# Shaping a nanobody against a PUA domain-containing protein

The target was a PUA domain-containing protein from Pseudomonadota, possibly just one domain of it.

Target sequence: MTDSLILDVDEGKALAPGHSLLSIGVTAVEGDFERGEAVACRTADGREIARGLVNYSSPEARRIARKPSGEIEAILGNIDEPELIHRDNMVLR

The starting binder was a 119-residue nanobody, numbered sequentially along its chain.

Starting design: QVQLVESGGGLVQPGGSLRLSCAASGSNYFLWFNGWYRQAPGEQRESVASMMMTMLNRYADSVKGRFTISRDNAKNTVALQMNSLKPEDTAVYYCHASHFMLNTLDSYWGQGTQVTVSS

A model of the two together, with the target as the first chain:
Amino acid sequence: MTDSLILDVDEGKALAPGHSLLSIGVTAVEGDFERGEAVACRTADGREIARGLVNYSSPEARRIARKPSGEIEAILGNIDEPELIHRDNMVLR
Amino acid sequence: QVQLVESGGGLVQPGGSLRLSCAASGSNYFLWFNGWYRQAPGEQRESVASMMMTMLNRYADSVKGRFTISRDNAKNTVALQMNSLKPEDTAVYYCHASHFMLNTLDSYWGQGTQVTVSS
């Protein structure tokens, strides 16, 4: 079982060098991980298109999945960072 | 091959301070993510403090204001300054690091260093 973030179609298309992964583009979170672990970014059909160091733990990521970045601080209480995976911490496949 | 070695643990009285250090062997590369985790007997490992390139440092609520994570680029080390220590801080502390090298994401854990806070 691979720790994964499942991307919606639009986010899967947009993910490119220079583009960070934002919470609104994540439809599901698989596995258990802490901040700073490497996780896979997969399309709905299971294809891995990127891998990166995640900025949120899996419980946090589940709470903010599908949410606009502007809602993150309200949901998590003390964090105001829009990226689930920053572009500089990501490798495209 | 990267090895992480923690140091600085020991026995200290409540209210005291310790500075943990984590050194990476294998030199000449950046550490992109650094975290300190702790585990007491019979408990699950928990995140204590973390830092990541381009992102904010984070701390567990139980240590905010008392612990500070920092990096010394000249020494290629990451430290955890622990002040106002309490018996509940007693645990084995582990260093965790993740990095890019030649477009590869890798993650490493240290063997741990014991911190005991007891009167």

All structures and binding outcomes here were computed, not measured.

In the starting model, CDR1 rested Trp32 on target Leu53, and Phe33 on target Arg35 and Gly36. CDR2 lay across target Arg35, Asn55, Glu81 and His86. CDR3 placed Phe100 against target Asn89, Met90 and Val91, and Leu105 against target Ala38. Each round mutated the best design so far, called the template.

## Round 1: Met51→Asp and Arg58→Leu

Much weaker binding was computed for this CDR2 pair, and no reliable pose emerged. Met51 had only grazed target Arg35. Arg58, despite lying near that like charge, had hydrogen-bonded to target Asn55 and formed a salt bridge with target Glu81. Leucine can make neither side-chain interaction, a plausible cost, though the new aspartate may also have mattered.

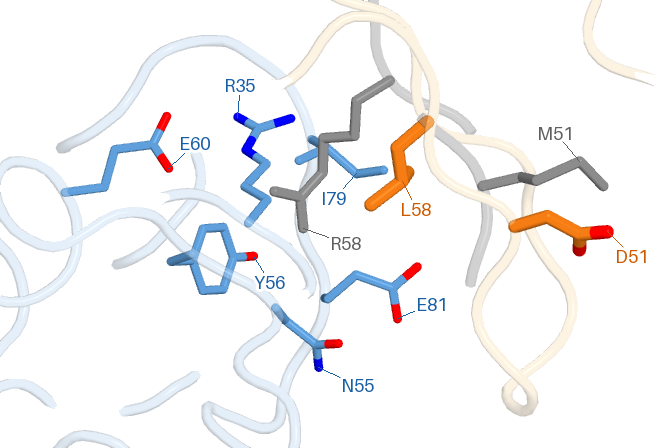
Arg58→Leu and Met51→Asp near target Arg35, Asn55 and Glu81, with old side chains gray, new ones orange and target residues blue. The close-ups each come from a single predicted structure, whose polar contacts are dashed; the description keeps to bonds found in a majority of the models.

## Round 2: Trp32→Phe

With this CDR1 mutation, interaction was predicted to be strongly disfavoured. Trp32 had rested on target Leu53, whereas the variant could not be placed with confidence. Phenylalanine is still aromatic, so the larger indole may have been needed to cover that surface or to support the loop.

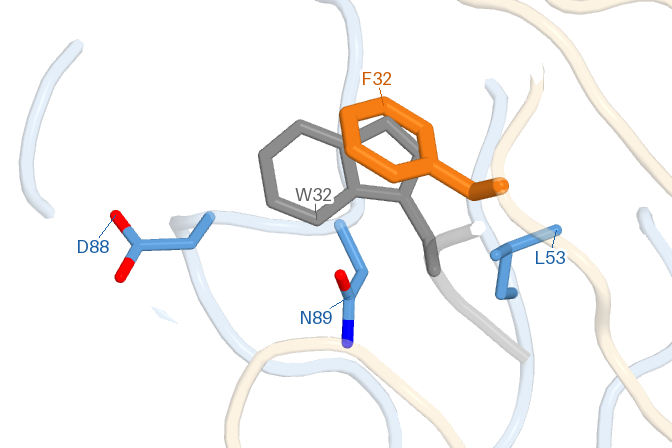
Trp32→Phe beside target Leu53, Asp88 and Asn89.

## Round 3: Phe33→Glu and Leu105→Met

The predicted consequence for complex formation was a large loss. Phe33 in CDR1 had leaned on target Arg35 and Gly36, and Leu105 in CDR3 on target Ala38. Glutamate might have paired with the arginine, but no dependable complex formed in the model. The costs of the new charge and the more flexible methionine could not be separated.

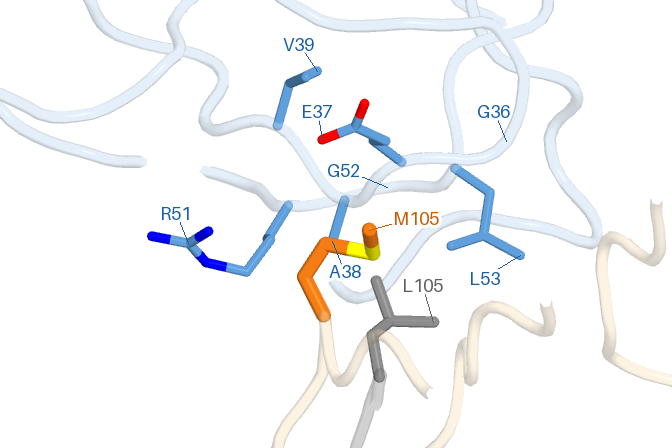
Leu105→Met, laid onto the earlier design's pose, near target Ala38, Arg51 and Leu53.

## Round 4: Asn34→Ser

This CDR1 mutation was probably a neutral change, according to the prediction. Neither asparagine nor the smaller serine kept steady contact with the target, consistent with one polar residue standing in for another. The starting design remained the template.

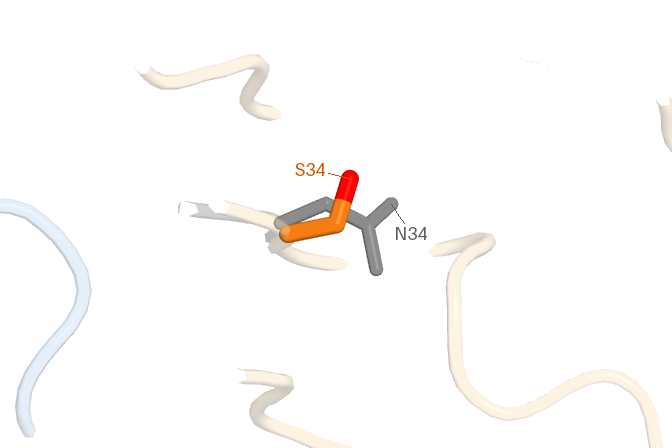
Asn34→Ser, with no target residue close enough to draw.

## Round 5: Leu56→Val and Ser98→Pro

Against the template, this variant lost heavily on predicted affinity and had no trustworthy pose. The backbone of Leu56 in CDR2 had hydrogen-bonded to target Arg35 and Glu81, while Ser98 in CDR3 had bonded to the backbone of target Gly36. Valine shortens the side chain, and proline removes a hydroxyl and constrains the loop. Either could have disturbed these bonds.

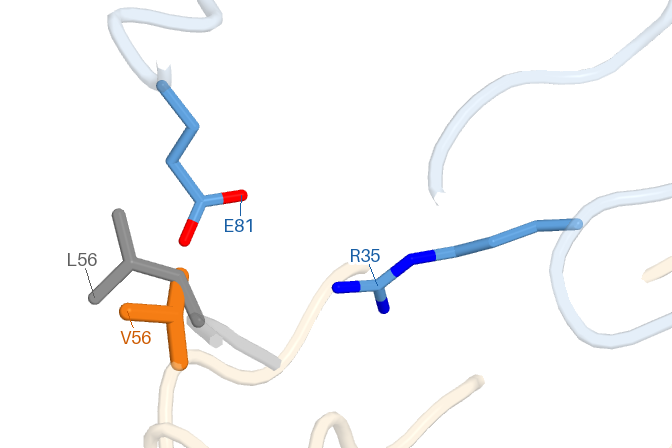
Leu56→Val, laid onto the earlier design's pose, beside target Arg35 and Glu81.

## Round 6: Asn34→Ser and Leu105→Ile

Tighter binding was computed, and this variant became the template. Ser34 again made no steady contact. Where Leu105 had touched only target Ala38, Ile105 also reached target Arg51, Gly52 and Leu53, a largely nonpolar patch suited to an aliphatic side chain. Since the serine alone had been neutral, the isoleucine was the likelier source of the gain.

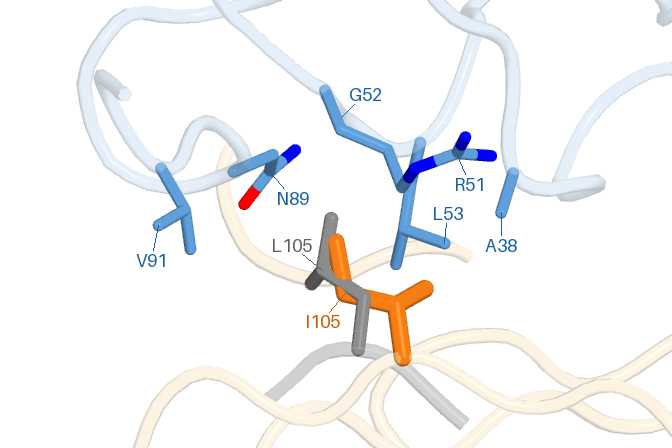
Leu105→Ile among target Ala38, Arg51, Gly52 and Leu53.

## Round 7: Phe33→Tyr and Ser50→Tyr

Interaction was expected to be strongly disfavoured with these two tyrosines, and the model settled on no clear pose. Phe33 had lain against target Arg35 and Gly36, and Ser50 in CDR2 had hydrogen-bonded to that same arginine. Extra bulk may have crowded this shared site, although neither mutation was tested alone.

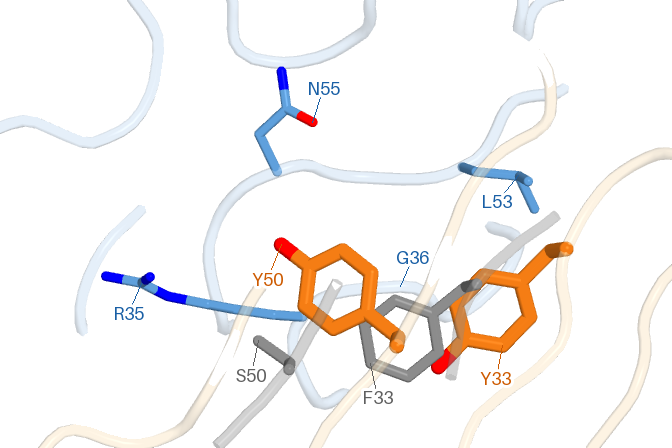
Phe33→Tyr and Ser50→Tyr around target Arg35, Gly36, Leu53 and Asn55.

## Round 8: Phe33→Leu

The modelled consequence was a gain in binding, and Leu33 was carried forward. Unlike phenylalanine, it had no steady target contact. Elsewhere, binder Ser47 gained a backbone hydrogen bond to target Glu34, Ser50 packed against target Arg35, and Met52 reached target Gly36. Binder Trp32 left target Leu53, and Met55 left target Asn55 and Glu83. A smaller, still nonpolar residue may have let the surrounding surface settle more favourably.

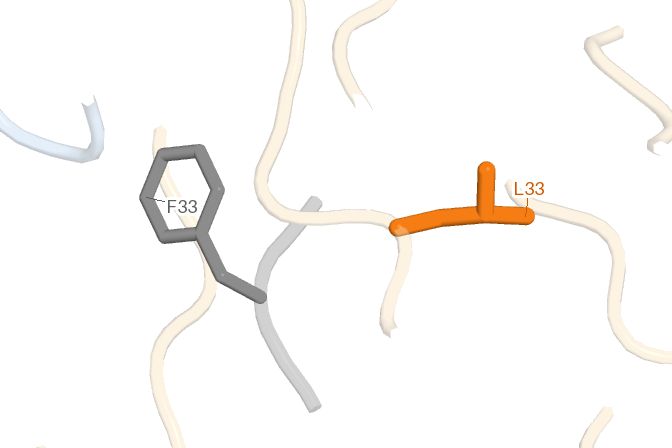
Phe33→Leu, with the old binder laid onto the new pose and no target residue close enough to draw.

## Round 9: Asn103→Glu and Ser107→Tyr

This CDR3 variant was predicted to be a far worse binder, with no reliable placement. Asn103 had lain against target Arg93 and made a backbone hydrogen bond to it, while Ser107 had just brushed target Ala38. Glutamate looked complementary to the arginine, but any benefit was evidently insufficient. The contacts did not reveal which mutation was responsible.

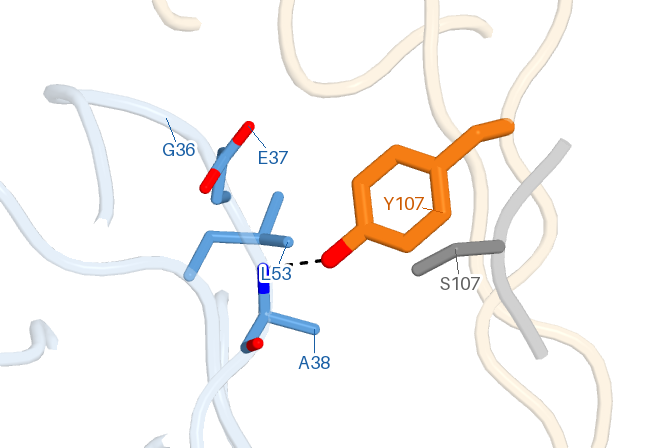
Ser107→Tyr near target Gly36, Glu37, Ala38 and Leu53.

## Round 10: Leu56→Ile

This variant fell far behind the template on predicted affinity. Leu56 had made a backbone hydrogen bond to target Arg35, but Ile56 only skimmed target Arg35, Asp80 and Glu81. Binder Ser98 gained packing on target Leu53, while Asn103 lost its packing on target Arg93. As the two residues are isomers, the result suggested that leucine's particular shape helped position the backbone.

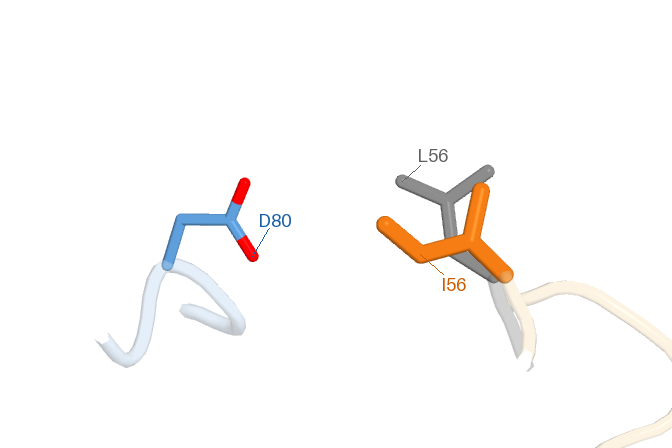
Leu56→Ile beside target Asp80.

## Round 11: Met53→Leu and Ser98→Phe

Much weaker binding was computed, without a convincing pose. Binder Met53 in CDR2 had made a backbone hydrogen bond to target Asn89, and Ser98 had lightly touched target Leu53. A phenyl ring may have been too large for that space, or the branched leucine may have shifted CDR2.

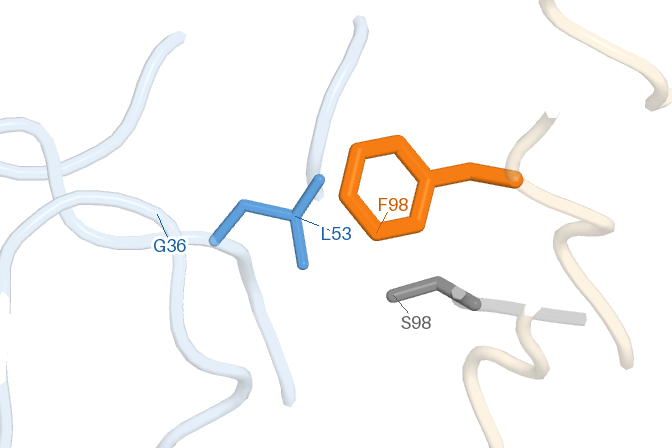
Ser98→Phe near target Gly36 and Leu53.

## Round 12: Thr54→Ile and Asn103→His

The prediction strongly disfavoured interaction and left the pose uncertain. Thr54 in CDR2 had sat against target His86 and Asp88, hydrogen-bonding to the latter, and Asn103 had contacted target Arg93. Isoleucine offers no polar side-chain group to a carboxylate, which could explain the loss, though the histidine may have contributed.

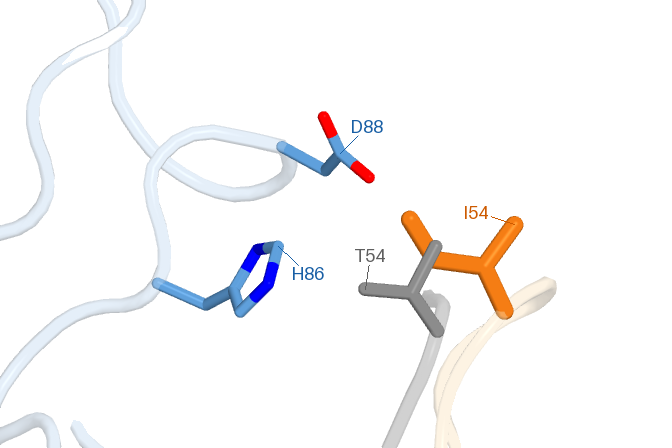
Thr54→Ile, laid onto the earlier design's pose, beside target His86 and Asp88.

## Round 13: Thr54→Asn and Ile105→Leu

The modelled result was a gain in binding, and both mutations entered the template. Asn54, whose amide is a good donor, kept the hydrogen bond to target Asp88 but gave up threonine's packing. The restored Leu105 covered the same patch as isoleucine, by then including target Val91, and added a backbone hydrogen bond to target Arg51. The wider contact therefore did not require isoleucine.

Elsewhere, binder Ser34 reached target Gly36, Ser50 gained a backbone bond to target Arg35, and Met53 met target Asp88, while Asn103 lost its packing on target Arg93. Neither mutation could be credited alone.

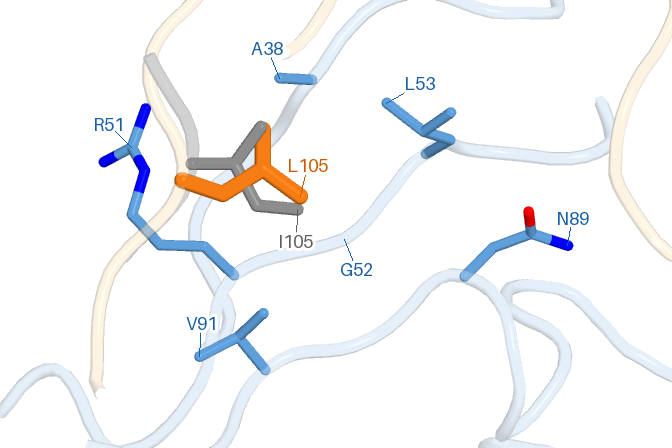
Ile105→Leu among target Ala38, Arg51, Gly52, Leu53 and Val91.

## Round 14: Leu56→Tyr and His96→Gly

This variant was predicted to be a much poorer binder. Tyr56 kept the backbone bond to target Arg35 but lost leucine's bond and packing with target Glu81. His96 in CDR3 had bonded to the backbone of target Gly36 and leaned on target Glu37, whereas glycine made no steady contact. Binder Ser50, Met53 and Met55 also lost contacts, suggesting that the disturbance spread along CDR2.

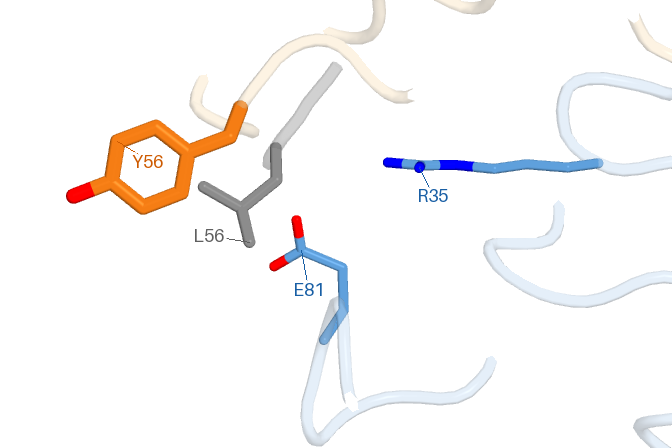
Leu56→Tyr beside target Arg35 and Glu81.

## Round 15: Asn54→Thr and Leu105→Ala

The variant trailed the template badly on predicted affinity and had no dependable pose. Asn54 had bonded to target Asp88, as threonine had in earlier templates. That made alanine the stronger suspect, since a methyl group could hardly cover the patch that Leu105 had spanned from target Ala38 to Val91. This pairing did not isolate it, however.

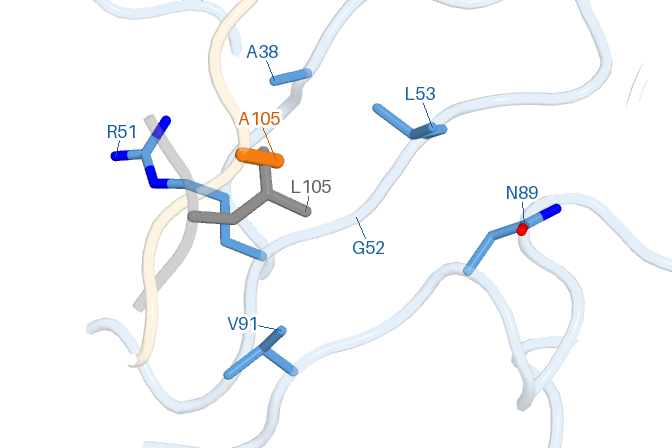
Leu105→Ala facing target Ala38, Arg51, Gly52, Leu53 and Val91.

## Round 16: Asn54→Leu and Ser107→Asp

Far weaker binding was computed, with no credible pose. Leucine's side chain could not replace the hydrogen bond from Asn54 to target Asp88. Ser107 had only grazed target Ala38, but aspartate may have brought a negative charge too near target Glu37. Either mutation could have caused the loss.

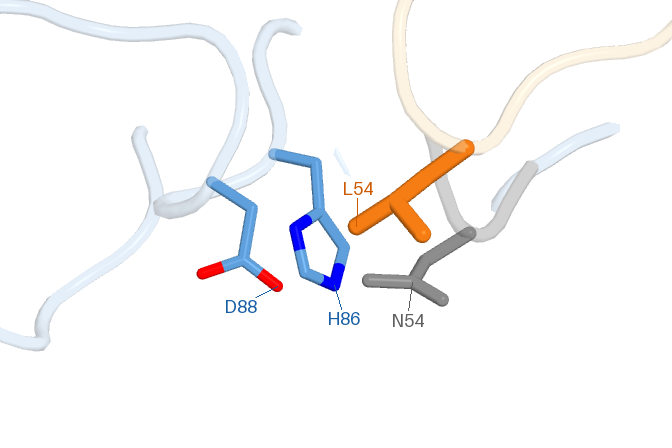
Asn54→Leu beside target His86 and Asp88.

## The resulting design

The best design was the template from round 13, which had a confidently modelled interface and was predicted to bind far better than the start. It carried Phe33→Leu, Asn34→Ser and Thr54→Asn, with position 105 back at leucine.

Final design: QVQLVESGGGLVQPGGSLRLSCAASGSNYFLWLSGWYRQAPGEQRESVASMMMNMLNRYADSVKGRFTISRDNAKNTVALQMNSLKPEDTAVYYCHASHFMLNTLDSYWGQGTQVTVSS

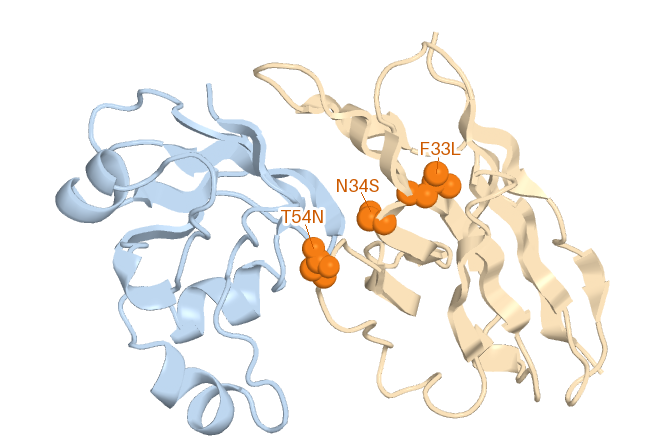
The whole final complex, with the target pale blue, the binder pale orange and side chains that differ from the start as orange spheres.

## What this target wants from a binder

The predictions favoured a binder that surrounded target Arg35 and Gly36 with hydrogen bonds, many involving backbone atoms. Binder Ser34, Tyr37, Ser50, Leu56 and His96 supplied them, with Met52 packed alongside. Binder Arg58 bonded to the backbone of target Asn55 and, in the final model, formed a salt bridge with target Glu60.

A second, more hydrophobic site centred on target Leu53 and Val91. It was served by binder Phe100 and by a branched aliphatic residue at 105, either leucine or isoleucine. Nearby, target Asp88 appeared to suit a small hydrogen-bond donor at binder position 54, such as asparagine or threonine.

The clearest preferences came from single mutations: tryptophan over phenylalanine at binder position 32, leucine over phenylalanine at 33, and leucine over isoleucine at 56. Even conservative swaps therefore mattered. More tentatively, because the evidence came from pairs, the predictions argued against bulky rings at binder positions 50 and 98, nonpolar residues at 54, removing the side-chain chemistry of Arg58 or His96, and shrinking position 105. None of the variants that added an acidic residue was favoured, even beside a target arginine.